Designing a helical minibinder against a polyketide cyclase/dehydrase domain

The target is a polyketide cyclase/dehydrase, and the site considered here sets two chemical problems side by side. Much of it is greasy and shallow: helices that present alanine, proline, valine and methionine, with few polar groups to hold on to. Along one edge sit several arginines, which carry positive charge and call for acidic partners. A binder must cover the first region with well-fitted nonpolar side chains and answer the second with charge, all from the same pair of helices. Every structure and every outcome below is a model's computed opinion of the interface; nothing was measured at the bench.

Target sequence: MATVTLSESRAVPIPVEEAFDRVLAHPLPSVFRRRRLAIPPIRDVRHQDGEWGSVGQTRTIVLADGGTMRETLTSNDRPHAFGYTISEVRGPMKPLVASADGRWTFEPAGTGTRITWTWVLTPTAAGRVAMPAFGAMWRGYARQALEEVEAILLGD

Starting binder, 76 residues: QSLEEKLAQFRFLRDNFRSDYRAWRRRREERERRGLSPEEEEDEEEEEREAEEMRRAFRRMIREIERAIRREERSR

Modelled complex:
Amino acid sequence: MATVTLSESRAVPIPVEEAFDRVLAHPLPSVFRRRRLAIPPIRDVRHQDGEWGSVGQTRTIVLADGGTMRETLTSNDRPHAFGYTISEVRGPMKPLVASADGRWTFEPAGTGTRITWTWVLTPTAAGRVAMPAFGAMWRGYARQALEEVEAILLGD
Amino acid sequence: QSLEEKLAQFRFLRDNFRSDYRAWRRRREERERRGLSPEEEEDEEEEEREAEEMRRAFRRMIREIERAIRREERSR
Repeated sequence: MATVTLSESRAVPIPVEEAFDRVLAHPLPSVFRRRRLAIPPIRDVRHQDGEWGSVGQTRTIVLADGGTMRETLTSNDRPHAFGYTISEVRGPMKPLVASADGRWTFEPAGTGTRITWTWVLTPTAAGRVAMPAFGAMWRGYARQALEEVEAILLGD
Repeated sequence: QSLEEKLAQFRFLRDNFRSDYRAWRRRREERERRGLSPEEEEDEEEEEREAEEMRRAFRRMIREIERAIRREERSR
């Protein structure tokens, strides 16, 4: 099954360990609060047992359009990277997206950090036609999310 | 999943996207009245291109499903 790789980066004036720990732990609705056309913000997170960060943990992401996704944490290479999978997609995105593998990386950039968010998207067969357009929207959404991350990190 | 169900699904997505796009256009007009920086203008132009590409993608997906349905009808 062909995949689509999507990625966006932003450098922030925050040390790597701090950036990693705060992004990993931060409530998703605060980071993903801005809509980008058809990609809704995250309304809520459910079914998370305890603090997020242990490989194998799952939680349910609830989107503002009523859609849901299951997130499973698949790697935690503190303070460099963490990874997760998105599966069990329900609602408006289900006809387009079968699954995604996500990864956040935190690389030194001077005295700060370059934060990169990457998705490797597995589209549905029908959704393949839409992937260039969806990818462009996703990159805009990711830029917005990284702006929110910087604001969060600097305002605390 | 039948072709008819798939067609209804993508028509629903197209209609939802049309509604989202109209809401986005209204918000864009409000922002333009306040004045935009060059960076904001560039981002709005990009978002407009994203919207146009998505509209075209829905049109293509729906047409492909409609053609498949017609082929099945001819085969019956």

In the starting model, binder helix 1 laid Gln9, Phe10 and Leu13 against target Pro95, set Phe17 and Trp24 on target Leu37, and paired Asp20 with target Arg35. Binder helix 2 placed Asp43 and Glu50 in salt bridges with target Arg36, while Glu53, Met54, Ala57, Arg60 and Met61 lined the target's helices from Met137 to Val129. Each step below was made on the best design so far.

The first step was Lys6→Tyr, on helix 1. From what the model said, this replacement likely diminished binding, and by a wide margin. Lys6 had no steady contact with the target, and the variant gave no clear placement of Tyr6, so the contacts do not explain the loss. The starting design was kept.

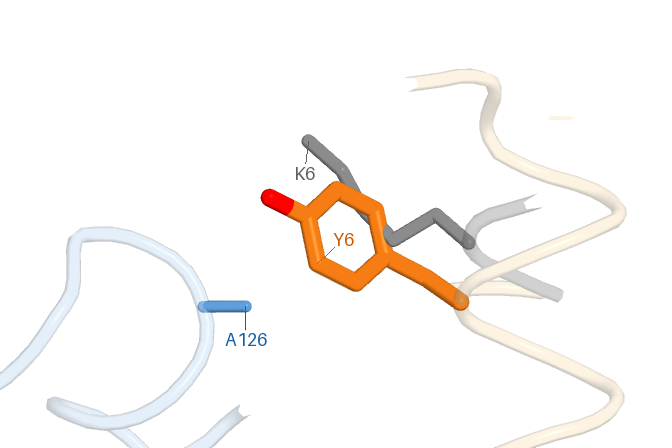
Lys6→Tyr on the binder, with the old side chain in gray, the new one in orange and target Ala126 in blue. Here and below, any dashes link polar atoms that lie close in one sampled model; the text follows the consensus of the predictions, so the two can differ.

The second step combined Phe10→Tyr + Glu50→Ser + Met54→Val. The variant was predicted to show far weaker binding than the best design so far, which stayed in place. Phe10 had touched target Pro95, Leu96 and Ala126; Glu50 had bridged Arg36 and lain against Ala136 and Met137; Met54 had covered Ala133 and Met137. Serine cannot supply the lost negative charge, which may have contributed, but the three replacements were not separated.

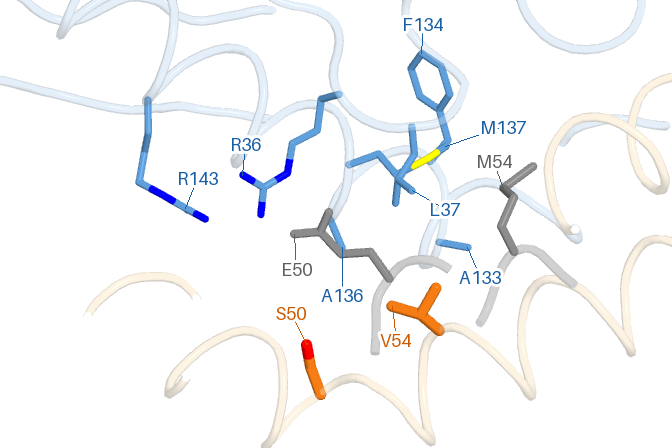
Glu50→Ser and Met54→Val, laid onto the earlier design's pose, near target Arg36, Ala133 and Met137.

The third step combined Phe10→Tyr + Glu53→Met + Ala68→Gly. Versus the best design so far, this variant was predicted to bind better, and it was carried forward. Tyr10 kept only Ala126 of the old Phe10 contacts. On helix 2, Glu53 had touched Ala133 alone, whereas Met53 reached Pro132, Ala133 and Ala136. A nonpolar side chain probably suits that greasy patch better than a charged one, though the gain belongs to the set. Residue 68 had no steady contact before or after, and binder Arg27 now sat near the like charge of target Arg35.

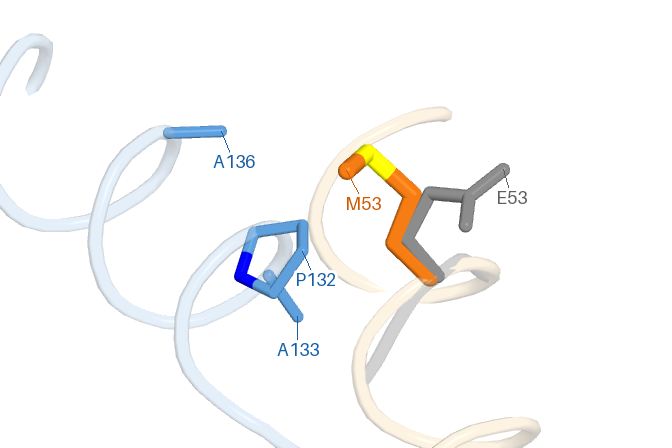
Glu53→Met beside target Pro132, Ala133 and Ala136.

The fourth step combined Phe17→Val + Met54→Leu + Arg60→Leu. In this binder, the set was predicted to reduce binding greatly, and it was dropped. Phe17 had lain on target Ala38, Met54 on Ala133 and Met137, and Arg60 had only grazed Val129. Valine is much smaller than phenylalanine, so lost coverage is a plausible part of the cause, but no contacts could be read reliably from the new model.

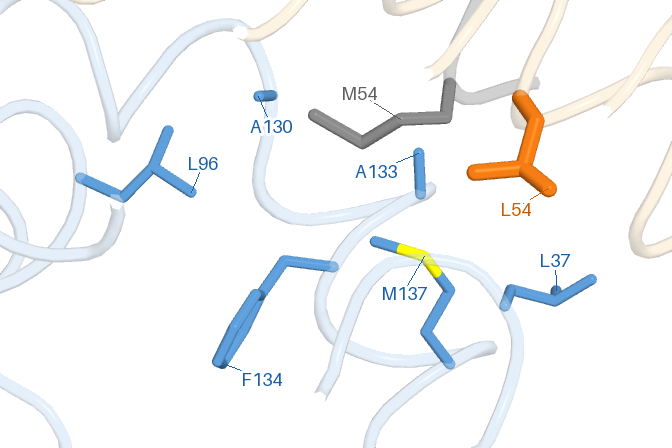
Met54→Leu near target Ala133, Phe134 and Met137.

The fifth step was Met61→Ile, on helix 2. From what the model said, this replacement likely enhanced binding, and it was carried forward. Met61 had rested on target Val129; Ile61 touched both Ala126 and Val129. Across the interface, the side chain of Tyr10 also gained a hydrogen bond to the backbone of target Pro95. The compact, branched isoleucine appears to suit this shallow nonpolar spot.

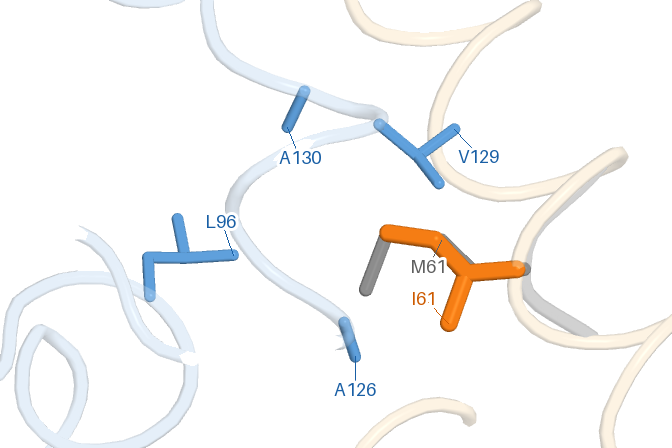
Met61→Ile near target Ala126 and Val129.

The sixth step combined Leu13→Arg + Ala51→Trp + Arg60→Tyr. The variant was predicted to show much weaker binding than the best design so far, which was retained. Leu13 had covered target Pro92 and Pro95, Ala51 had touched Leu37, and Arg60 had lain on Val129. Putting a charge where leucine met two prolines is a likely handicap, but the bulky Trp51 and Tyr60 came with it, and the blame cannot be divided.

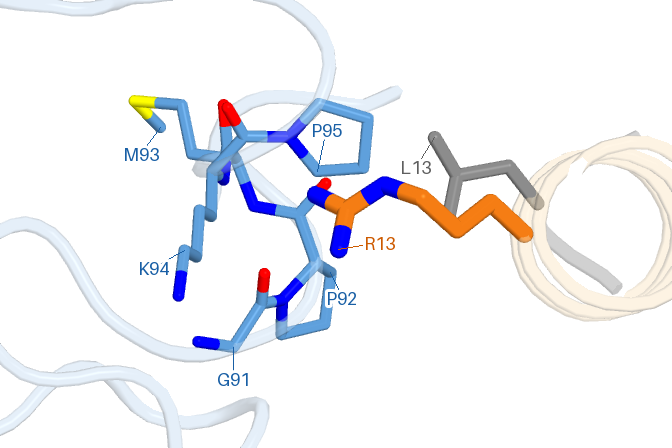
Leu13→Arg, laid onto the earlier design's pose, near target Pro92 and Pro95.

The seventh step combined Gln9→Ala + Phe17→His + Glu50→Met. Versus the best design so far, it was predicted to bind far worse, and it was set aside. Gln9 had rested on target Pro95, Phe17 on Leu37 and Ala38, and Glu50 had held its salt bridge to Arg36. Methionine can offer nonpolar contact but not the charge Arg36 had been paired with, which may be part of the problem.

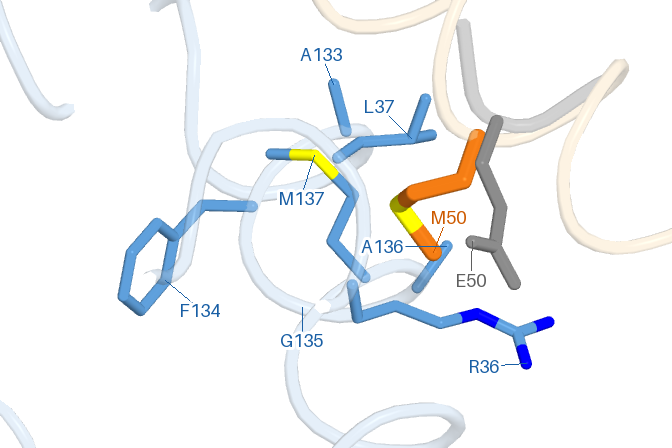
Glu50→Met, laid onto the earlier design's pose, near target Arg36, Ala136 and Met137.

The eighth step was Glu50→Tyr alone. In this binder, the replacement was predicted to reduce binding greatly, and the best design so far stood. Tyr50 kept a contact with target Ala136 but lost the salt bridge to Arg36 and the contact with Met137. On helix 1, Tyr10, Leu13 and Phe17 also lost contacts, with Ala126, Pro95 and Ala38 respectively. The missing negative charge is the simplest likely reason.

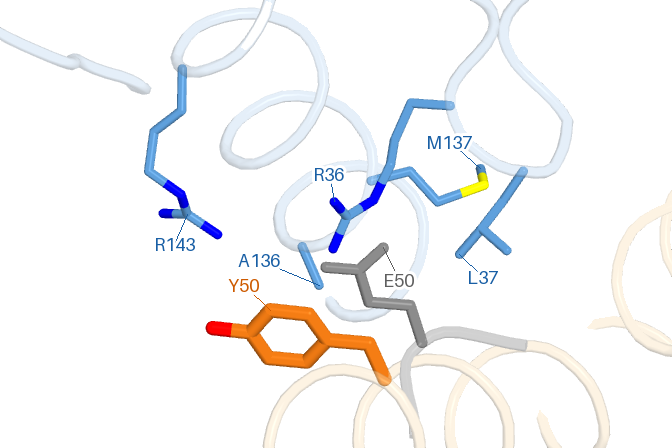
Glu50→Tyr near target Arg36, Ala136 and Met137.

The ninth step combined Glu50→Tyr + Met54→Phe. From what the model said, the pair likely diminished binding by a wide margin, and it was not kept. Glu50 had the same Arg36 bridge to lose, and Met54 its contacts with target Ala133 and Met137. Since Tyr50 alone had already been costly, the result says little about Phe54; at most, the second aromatic brought no evident rescue.

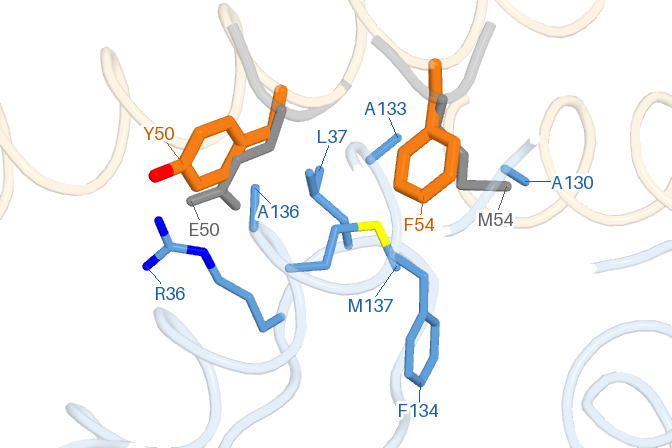
Glu50→Tyr and Met54→Phe near target Arg36, Ala133 and Met137.

The tenth step was Glu46→Gln, on helix 2. The variant was predicted to show binding about on par with the best design so far, which was left unchanged. Glu46 had formed a salt bridge with target Arg143; the neutral Gln46 gave that up for a slight contact with Arg36. This suggests that the Arg143 bridge contributed little overall.

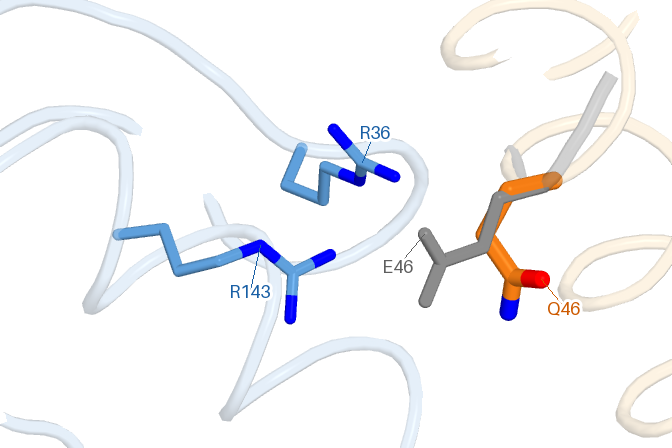
Glu46→Gln near target Arg36 and Arg143.

The eleventh step was Asp43→Glu, also on helix 2. Versus the best design so far, it was predicted to bind about equally well, and it was not carried forward. Asp43 had bridged target Arg36; the longer Glu43 bridged both Arg36 and Arg143, while neighboring Glu46 lost its own bridge to Arg143. One acid seems to have taken over the other's partner, with little net change.

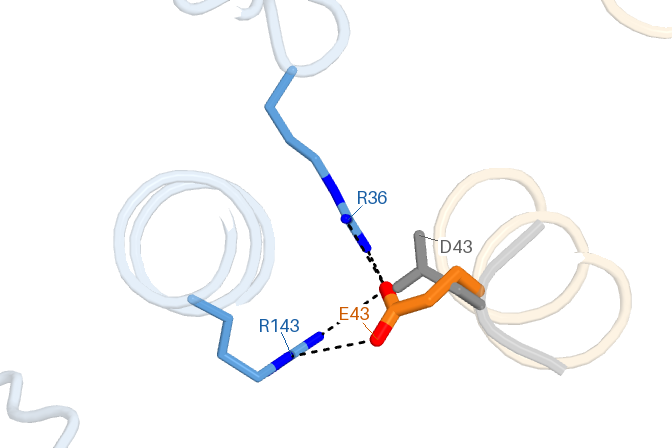
Asp43→Glu near target Arg36 and Arg143.

The twelfth step combined Gln9→Asn + Glu47→Asp. In this binder, the pair was predicted to reduce binding greatly, and it was dropped. Gln9 had rested on target Pro95, and Glu47 on Arg36 and Leu37. Both new side chains are shorter with the same kind of polar group, so lost reach is a possible reason, but the two were not tested apart.

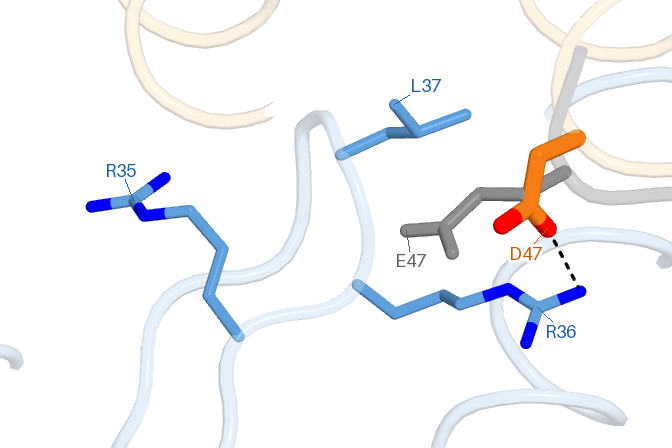
Glu47→Asp near target Arg35, Arg36 and Leu37.

The thirteenth step combined Asp20→Glu + Glu47→Val. From what the model said, the pair likely enhanced binding, and it was carried forward. Glu20 kept the salt bridge to target Arg35 and also lay against that residue. Val47 kept Leu37 but gave up Arg36, and Ala51 lost its contact with Leu37. A longer acid facing arginine and a nonpolar residue facing leucine are both sensible matches, though their shares of the gain are unknown.

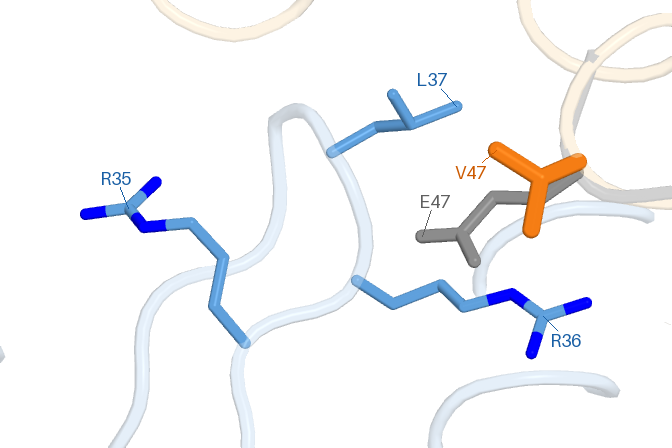
Glu47→Val near target Arg35, Arg36 and Leu37.

The fourteenth step combined Met54→Phe + Ile61→Leu. The variant was predicted to show weaker binding than the best design so far, which was retained. Phe54 kept target Met137 and met Ala38, but lost Ala133; Leu61 held both Ala126 and Val129. Tyr10 lost its hydrogen bond to the backbone of Pro95, and Phe17 its contact with Ala38. The larger, rigid Phe54 may have fitted less well, but the pair was not separated.

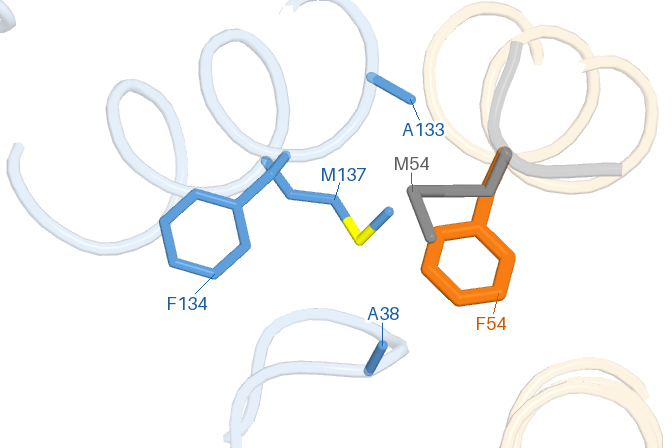
Met54→Phe near target Ala38, Ala133 and Met137.

The fifteenth step combined Pro38→Glu + Asp43→His. Versus the best design so far, it was predicted to bind worse, and it was set aside. Residue 38 had no steady contact in either form. Asp43 had bridged target Arg36, whereas His43 only brushed Arg36 and Gln144. Losing an acid opposite arginine is a likely contributor.

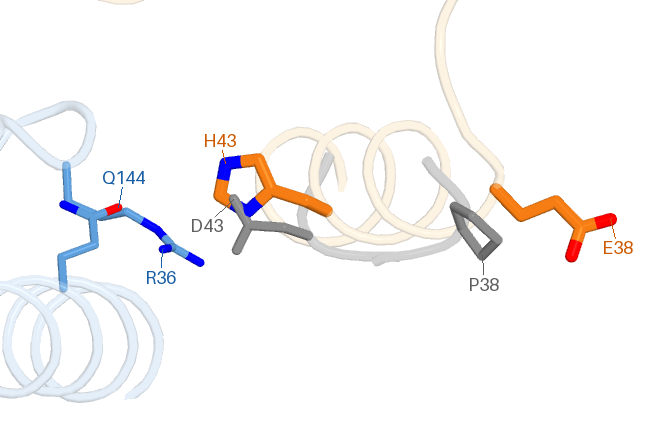
Pro38→Glu and Asp43→His near target Arg36 and Gln144.

The sixteenth step combined Gln9→Glu + Ala51→Gly. In this binder, the pair was predicted to reduce binding greatly, and it was not kept. Glu9 held target Pro95 more loosely than Gln9 had, while residue 51 grazed Leu37 before and after. Tyr10 gained a side-chain hydrogen bond to the backbone of Gly127 and Trp24 met Leu37, but Phe17 lost Ala38. These mixed changes do not account for so large a drop.

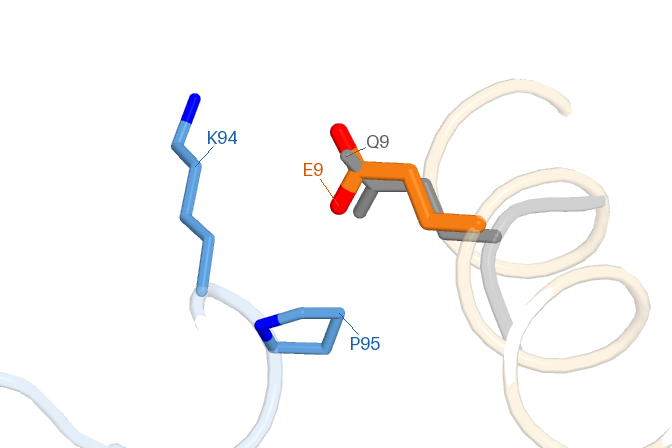
Gln9→Glu, from the variant that also carried Ala51→Gly, near target Lys94 and Pro95.

The seventeenth step combined Glu20→Arg + Glu50→Val. From what the model said, the pair likely diminished binding by a wide margin, and the best design so far stayed. Glu20 had bridged target Arg35 and Glu50 had bridged Arg36. One replacement set positive charge against positive charge and the other removed a negative one, so poorer charge pairing is the likely reason.

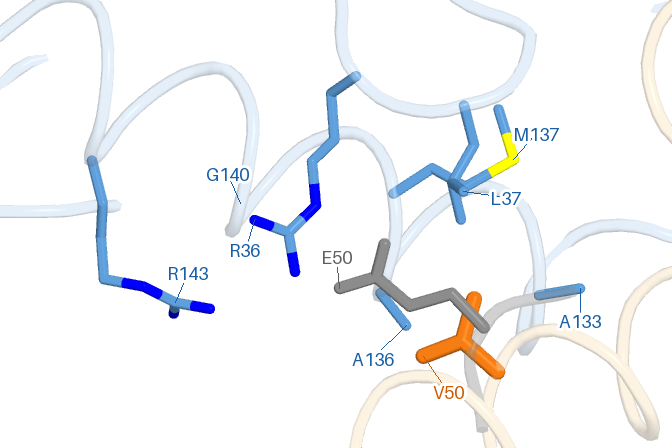
Glu50→Val near target Arg36, Ala136 and Met137.

The eighteenth step was Gln9→Glu alone. The variant was predicted to show binding about on par with the best design so far, which was left as it was. Glu9 still lay on target Pro95, Tyr10 gained a hydrogen bond to the backbone of Gly127, and Met53 lost Ala136. With Glu9 tolerated by itself, the earlier loss alongside Ala51→Gly points toward Gly51, perhaps because glycine makes a helix more flexible.

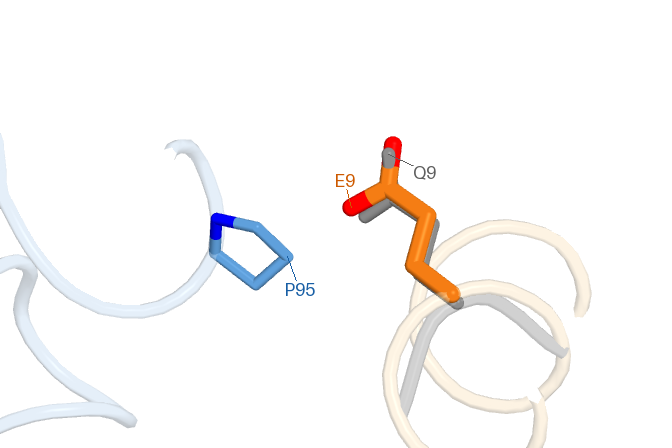
Gln9→Glu as a single replacement near target Pro95.

The best design overall was therefore the one from the thirteenth step, carrying Phe10→Tyr, Asp20→Glu, Glu47→Val, Glu53→Met, Met61→Ile and Ala68→Gly. It was predicted to bind far better than the starting binder.

Final binder: QSLEEKLAQYRFLRDNFRSEYRAWRRRREERERRGLSPEEEEDEEEVEREAEMMRRAFRRIIREIERGIRREERSR

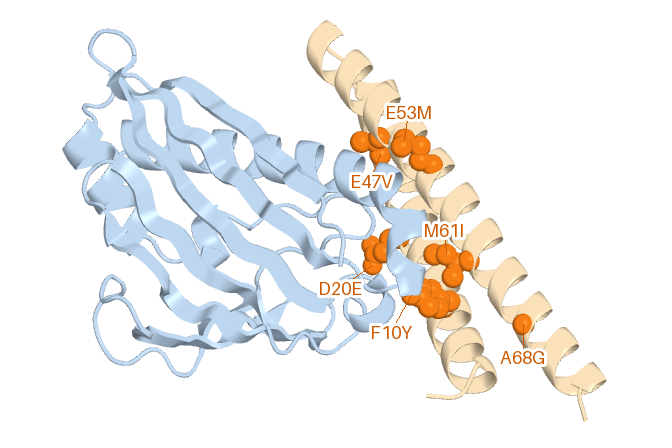
The whole final complex, with the target in pale blue, the binder in pale orange and the side chains that differ from the start as orange spheres.

What this target wants, as far as the predictions go, is a greasy center with acids at the arginine edge. Binder position 50 carries the clearest lesson: they favor keeping glutamate opposite target Arg36, since tyrosine alone was costly and serine, methionine and valine all failed in company. Position 20 favors an acid facing Arg35, with glutamate part of a successful pair. Position 43 accepts aspartate or glutamate, while histidine did worse alongside another change. Position 46 is more forgiving, with glutamine about as good as glutamate.

For the nonpolar surface, the predictions favor isoleucine at position 61, the one gain isolated to a single replacement. Methionine at 53 and valine at 47 also look suitable, though each arrived with other changes, as did tyrosine at 10. Leu13, Phe17 and Met54 are best left alone for now: every set that altered them lost, though none was tested singly. The same caution covers Arg60. At position 51, alanine is the safer choice over glycine or tryptophan. Position 9 tolerates glutamine or glutamate against Pro95, while the shorter alanine and asparagine appeared only in losing sets. Finally, avoid tyrosine at position 6, a large predicted loss that the contacts leave unexplained.